Mutating an antibody Fv against a bacterial UPF0235 protein

The target was the bacterial UPF0235 protein A3J41_02110, or possibly one domain of it. The site lay mostly on beta strands that mix hydrophobic and charged side chains, and it extended onto loop and helical surface.

Target sequence: MALIIDLKVVTQSGKSMLVLDKSGMLKCFVKAAPEDGKANREVIQIIADCCKISKKQVEIIQGLTSRKKRLVIETEMNYEQLLCKLNGGVQKKIF

Starting antibody Fv: VH: QVQLVQSGAEVKKPGASVKVSCKASGYTFTNDVIHWVRQAPGQGLEWMGEILPIKGVTNYNEKFKSRVTMTRDTSTSTVYMELSSLRSEDTAVYYCARSIFLFEFDLWGQGTTVTVSS VL: DIQMTQSPSSLSASVGDRVTITCRASQGVYERLAWYQQKPGKAPKLLIYSASSLETGVPSRFSGSGSGTDFTFTISSLQPEDIATYYCQQGFNNPLTFGQGTKLEIK

A model of the two together, with the target as the first chain:
């Protein structure tokens, strides 16, 4: 079972978190700079932590050099269940 | 010119299967999601499922999950939708459609008419 | 499943009229809502994405608004070539679902 998601990455932020904005867009804030795949590795870690799965179960399949990314997540969760984990308060909501 | 080109019309008997193809032209299957949407005569649009061709990952509408199979051939930039155990209510036009980012279908195939009759 | 309900189911209007079609989702979908135009014998054509964003090449007389559960599609000045059936579609959660359609005719 796999979940396909799209998100936007905000690099060089003061935080490391995944939020849903008012439009319904997932945003992933990372502390890393965009260079050398550091931002991508932090994105993968944030998703893995949120879903409580291994990093090996998270893959960026589109946008490796872009702020807009598509991911495949090896999980039985659907999109709504993923969003519920954000609302569970593990990460601070940002506007 | 970017387009999705589908296979031709099919006439089938109840209980048979149909396999519709959808070939991407003018771009390479990479990470776009291809969806299948059908429309019965005089009716609205019904989402059947999706496939991510680069990985072969599929997600089906539960309504069709037991009868639908979506596959791909990346060497020919083609996806397939196979619907088994056909019934008369499966008579419809079947479309493939692309979504790139925002879960909106910005590119559609021309449609494939499948007629199921005895 | 998220049910999408369009209103009205059919509509007749004159050239130059302002046309409004509404779409209601059975649960909140944020702004993940698209509008399509379908002419007889043709595939649907995307007009509006993300509730209010106009797709490239679509005339500016078409617009969309709303978020959450209530959405509106407007043609500011109806043209003869706008005869079609219009569909809303939520892109928030699988299964993706469409409204039942609104058939628009010129009187």
């Amino acid at each position: 079972m796999a979940l396909i998601i799209d998100l936007k990455v905000v690099t060089q932020s003061g935080k490391s978190m995944l939020v849903l904005d008012k439009s319904g867009m997932l945003k992933c804030f990372v502390k890393a700079a965009p260079e050398d795949g550091k931002a991508n590795r932090e994105v993968i870690q944030i998703i893995a932590d949120c879903c409580k799965i291994s990093k090996k179960q998270v893959e960026i399949i589109q946008g490796l050099t872009s702020r807009k990314k598509r991911l495949v997540i090896e999980t039985e969760m659907n999109y709504e269940q993923l969003l519920c984990k954000l609302n569970g308060g593990v990460q601070k909501k940002i506007f | 010119q970017v387009q999705l080109v589908q296979s031709g019309a099919e006439v089938k008997k109840p209980g048979a299967s149909v396999k519709v193809s959808c070939k991407a032209s003018g771009y390479t299957f990479t990470n776009d999601v291809i969806h299948w949407v059908r429309q019965a005569p005089g009716q609205g649009l019904e989402w059947m499922g999706e496939i991510l061709p680069i990985k072969g990952v599929t997600n089906y509408n539960e309504k069709f999950k037991s009868r639908v199979t979506m596959t791909r051939d990346t060497s020919t930039s083609t996806v397939y939708m196979e619907l088994s155990s056909l019934r008369s209510e499966d008579t419809a036009v079947y479309y493939c459609a692309r979504s790139i980012f925002l879960f909106e279908f910005d590119l559609w195939g021309q449609g494939t008419t499948v007629t199921v009759s005895s | 499943d998220i049910q999408m309900t369009q209103s009205p189911s059919s509509l007749s209007a004159s050239v130059g009229d302002r046309v409004t079609i509404t779409c209601r989702a059975s649960q909140g979908v944020y702004e993940r809502l698209a509008w399509y135009q379908q002419k007889p014998g043709k595939a649907p054509k995307l007009l509006i994405y993300s509730a209010s964003s106009l797709e490239t090449g679509v005339p500016s007389r078409f617009s969309g608004s709303g978020s959450g559960t209530d959405f509106t599609f407007t043609i500011s000045s109806l043209q003869p070539e706008d005869i079609a059936t219009y569909y809303c579609q939520q892109g928030f959660n699988n299964p993706l679902t469409f409204g039942q359609g609104t058939k628009l005719e010129i009187k």

All structures and binding outcomes here were computed, not measured. Residues are numbered sequentially along each chain, not by an antibody scheme. Each mutant was built on and compared with the best design so far, called the template.

The first mutant, heavy-chain V57L, lengthened a CDR-H2 valine that rested against target A2. Predicted binding held about level, and the template was kept. The leucine touched target V72 instead, and heavy-chain N31 lost a hydrogen bond to the target's I61 backbone. The extra carbon seemed only to shuffle contacts.

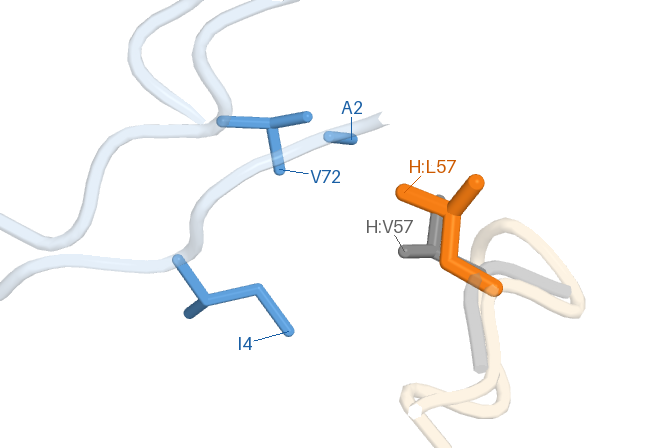
Heavy-chain V57L near target A2, I4 and V72, with the old side chain gray, the new one orange and target residues blue. In every panel, a dashed line is a polar contact in that particular model; the discussion ignores those that don't recur across predictions.

Heavy-chain V33I + light-chain F92I changed a CDR-H1 valine lying on target I4 and a CDR-L3 ring lying on the helical target residues Y79 and L83. Together they improved modelled binding, and this mutant became the template. Heavy-chain I33 reached target R70 as well as I4, while light-chain I92 only grazed the target and light-chain R32 lost its hold on target Y79. Fuller packing by I33 may have outweighed those losses, but neither mutation was tried alone.

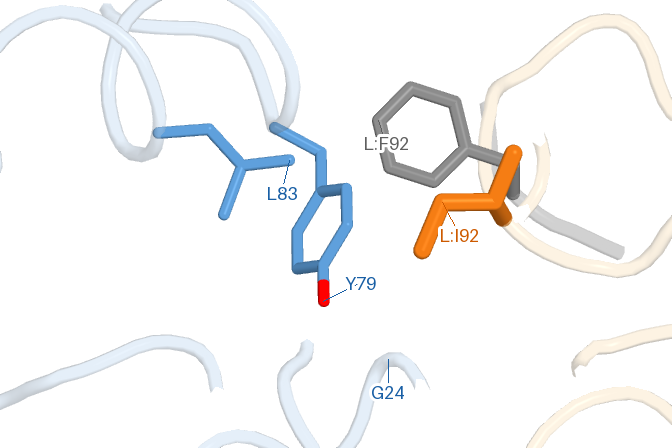
Light-chain F92I beside target G24, Y79 and L83.

In heavy-chain L102E + light-chain R32A, the CDR-H3 leucine had touched target M25 and made a backbone hydrogen bond to target D6. The CDR-L1 arginine had hydrogen-bonded to the target's G24 backbone. Predicted affinity was sharply reduced, and the antibody could not be placed reliably. An acid near D6, the missing arginine or both could have been responsible.

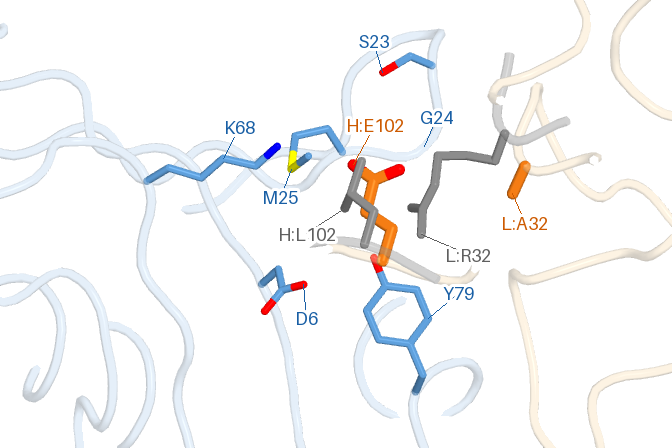
Heavy-chain L102E + light-chain R32A with target D6, G24 and M25.

Heavy-chain F101D + light-chain N93H replaced a CDR-H3 ring nestled among target D6, L7, K8, M25 and K68, and a CDR-L3 asparagine that skimmed the target's helix. The model estimated that the pair diminished binding. The aspartate formed a salt bridge with K68, but heavy-chain L102 lost its contacts with D6 and M25. The histidine just brushed target E80. A charge pair was probably a poor substitute for broad aromatic packing.

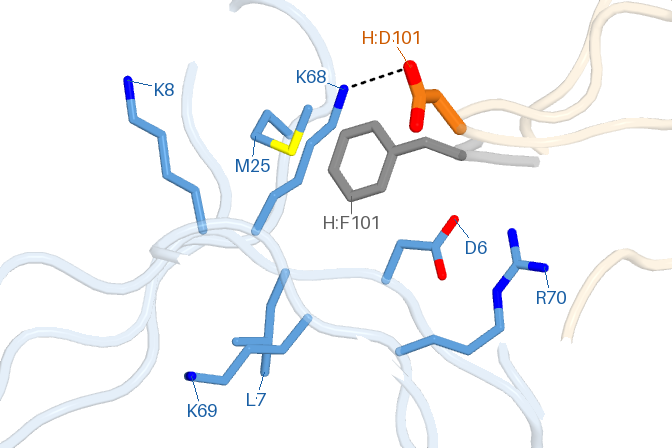
Heavy-chain F101D among target D6, L7, M25 and K68.

Light-chain Y30I swapped out a CDR-L1 tyrosine that lay across target L20, K22, S23 and G24. Its computed effect on binding was strongly unfavorable. No trustworthy complex emerged, though a short, branched side chain plausibly could not cover this loop as the flat ring had.

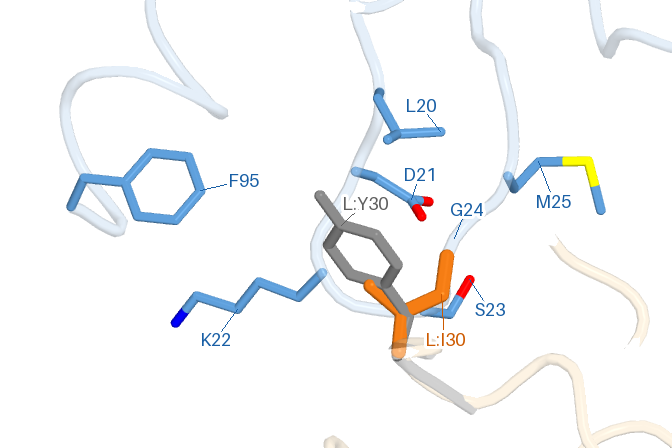
Light-chain Y30I, overlaid on the template's pose, with target L20, K22, S23 and G24.

Heavy-chain I33N put an amide in place of the isoleucine touching target I4 and R70. It was predicted to make the antibody bind far worse, and its position on the target became uncertain. The two side chains are similar in size, so the likely problem was polarity at a hydrophobic contact.

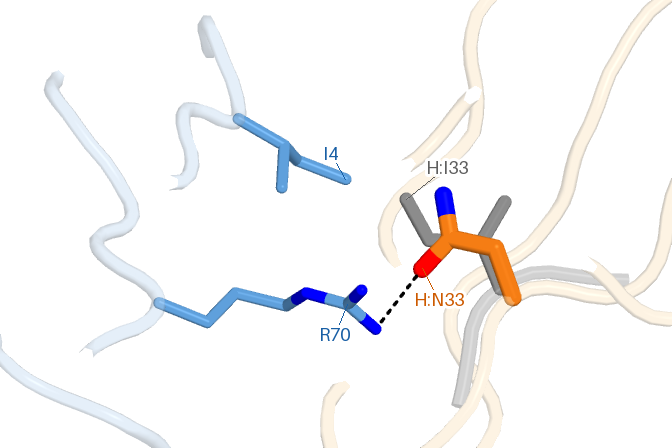
Heavy-chain I33N next to target I4 and R70.

Light-chain R32F replaced the arginine that leaned on target G24 and hydrogen-bonded to its backbone. Modelled binding worsened greatly, leaving no dependable structure to inspect. Phenylalanine, like the earlier alanine, has no side-chain donor for a backbone carbonyl, which suggested that this polar contact mattered.

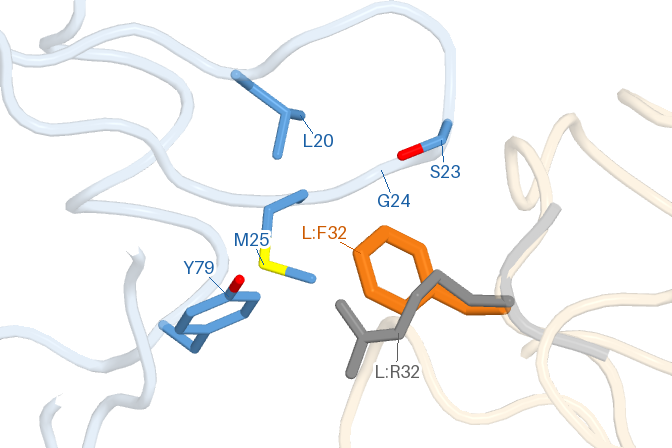
Light-chain R32F, overlaid on the template's pose, near target S23, G24 and Y79.

Heavy-chain D32N + F101L altered a CDR-H1 aspartate at the fringe of target Q62 and R70, along with the ring seated by target M25 and K68. These mutations impaired predicted binding. The asparagine stayed peripheral, and the leucine only grazed target D6 and R70. Heavy-chain L102 picked up target I4 and I5 but lost its bond to D6, and heavy-chain I33 left R70. Hydrophobicity alone apparently could not stand in for the ring.

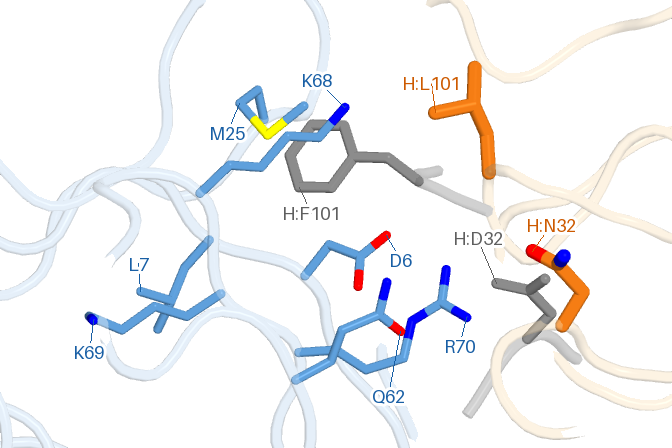
Heavy-chain D32N + F101L with target D6, M25, Q62, K68 and R70.

Light-chain N94L changed a CDR-L3 asparagine that had no lasting contact with the target. Predicted affinity improved, and the mutation joined the template. The leucine made no lasting contact either, so the contacts did not explain the gain.

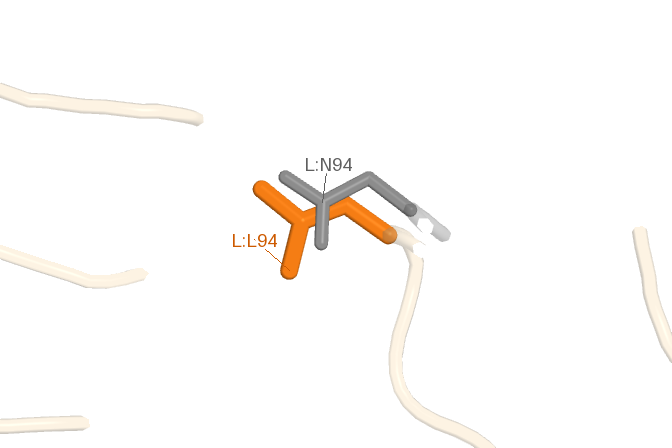
Light-chain N94L, with no target residue close enough to draw.

Heavy-chain N31W + D32Y brought two aromatics into CDR-H1. The asparagine had sat against target I61 and Q62, its backbone bonded to target R70, while the aspartate hardly reached R70. The model estimated a large drop in binding. The tryptophan made backbone hydrogen bonds to Q62 and R70 but lacked the old packing, and the tyrosine remained marginal. Heavy-chain L102 also lost its bond to target D6. The rings may have been too bulky to settle here.

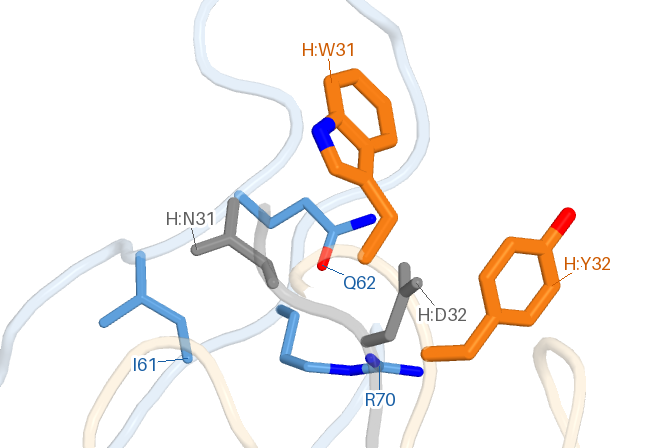
Heavy-chain N31W + D32Y beside target I61, Q62 and R70.

Heavy-chain D32G + F101T shrank the same peripheral aspartate and the phenylalanine covering target D6, L7, M25 and K68. The expected effect on binding was unfavorable. The glycine had no stable contact, the threonine scarcely met the target, and heavy-chain L102 again lost its bond to D6. New contacts from heavy-chain T30, I54 and N59 seemingly did not compensate.

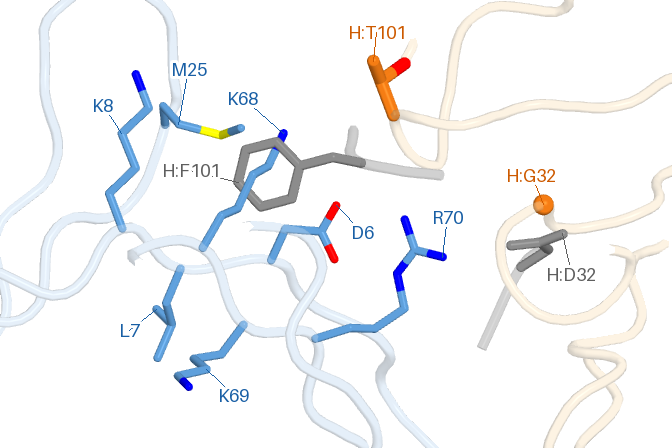
Heavy-chain D32G + F101T with target D6, L7, M25, K68 and R70.

Heavy-chain F101V changed only that ring, which lay on the same target patch. It was predicted to make the antibody bind much worse. Valine merely brushed target D6 and R70. With no accompanying mutation, this was the clearest evidence that the position needed phenylalanine's reach and flat surface, which aspartate, leucine and threonine also lack.

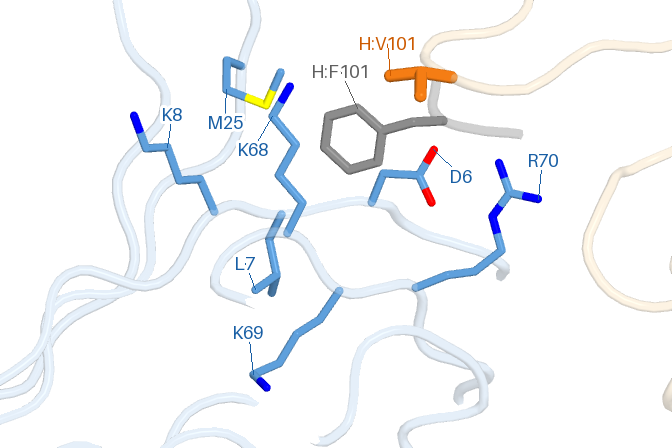
Heavy-chain F101V among target D6, L7, M25, K68 and R70.

Heavy-chain L52G + V57N altered two CDR-H2 residues, a leucine on target I4 and a valine on target A2 and I4. Computed binding worsened severely. The glycine had almost no contact with I4, while the asparagine still touched both A2 and I4. Stripping nonpolar cover from this patch probably cost more than a new backbone bond from heavy-chain S99 to target R70 returned.

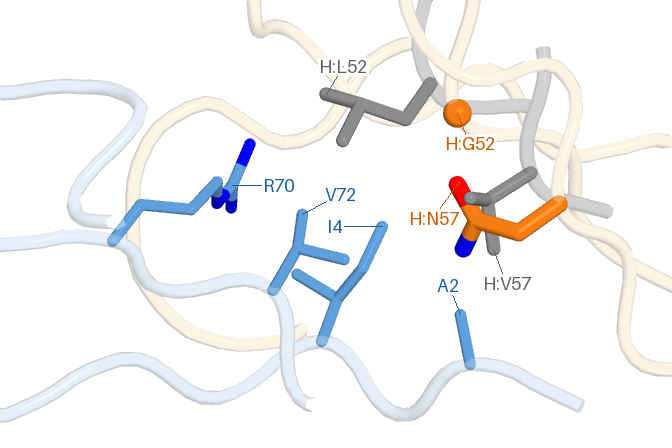
Heavy-chain L52G + V57N near target A2, I4, R70 and V72.

Heavy-chain F105L + light-chain I92F changed a CDR-H3 residue with no persistent target contact and restored the original ring where isoleucine now touched target G24. The pair improved predicted binding and was carried forward. The leucine stayed off the target, while the ring settled against target L20 and L83. That hydrophobic contact was a plausible source of the gain, though an indirect effect of heavy-chain L105 could not be excluded.

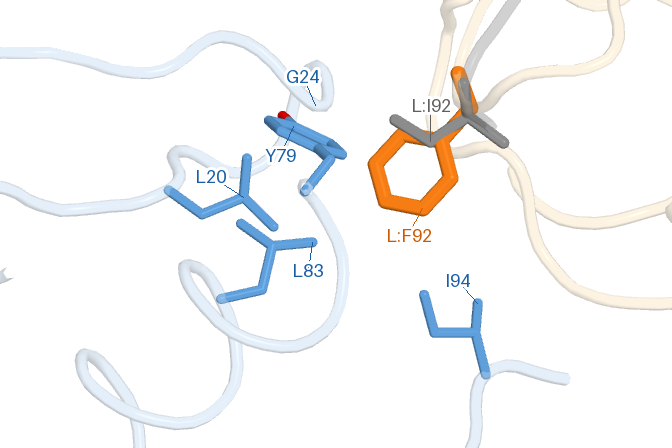
Light-chain I92F with target L20, G24, Y79 and L83.

Heavy-chain N31D + light-chain N93T replaced two asparagines. The first had touched target Q62 and hydrogen-bonded to target I61 and R70, and the second had skirted target Y79 and E80. Predicted affinity was essentially unchanged, so the template stayed. The aspartate traded the bond to I61's backbone for packing and kept the other contacts, while the threonine remained peripheral. Their similarity in size to asparagine probably made both tolerable.

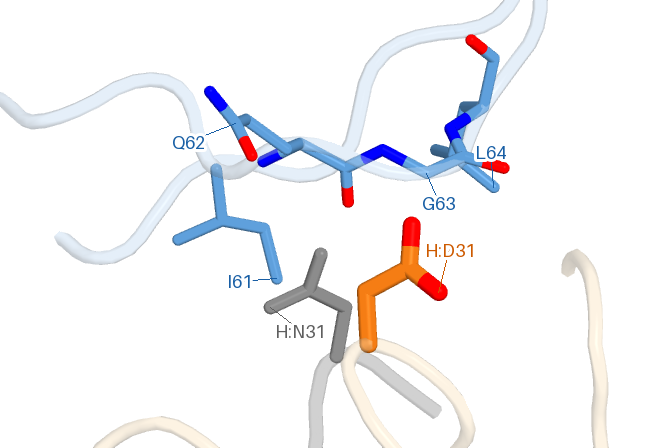
Heavy-chain N31D beside target I61, Q62, G63 and L64.

The best design carried heavy-chain V33I + F105L and light-chain N94L, with light-chain F92 back as it began. It was predicted to bind far better than the starting antibody, with a confidently modelled interface.

Final sequence: VH: QVQLVQSGAEVKKPGASVKVSCKASGYTFTNDIIHWVRQAPGQGLEWMGEILPIKGVTNYNEKFKSRVTMTRDTSTSTVYMELSSLRSEDTAVYYCARSIFLFELDLWGQGTTVTVSS VL: DIQMTQSPSSLSASVGDRVTITCRASQGVYERLAWYQQKPGKAPKLLIYSASSLETGVPSRFSGSGSGTDFTFTISSLQPEDIATYYCQQGFNLPLTFGQGTKLEIK

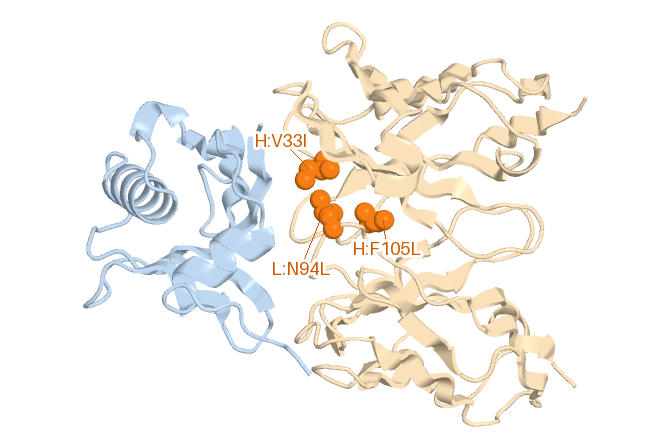
The final complex, with the target pale blue, the antibody pale orange and side chains that differ from the start as orange spheres.

For this target, the predictions favored aromatic rings at heavy-chain 101, against target D6, L7, M25 and K68, and at light-chain 30, across the target loop around S23. They also favored arginine at light-chain 32, hydrogen-bonding to that loop's backbone. Aliphatic side chains suited heavy-chain 33, 52 and 57, which together covered target A2, I4, I61 and R70. Phenylalanine at light-chain 92 fitted against target L20 and L83, though its contribution was never isolated, and leucine at light-chain 94 helped without a steady contact.

Around that packing, the best model had backbone hydrogen bonds from CDR-H3 to target D6, Q62 and R70, a salt bridge from heavy-chain K55 to target E59, and a small polar residue at heavy-chain 31. The predictions argued against shrinking the rings at heavy-chain 101 or light-chain 30, removing light-chain R32, putting polar residues or glycine over target I4, and crowding heavy-chain 31 and 32 with aromatics.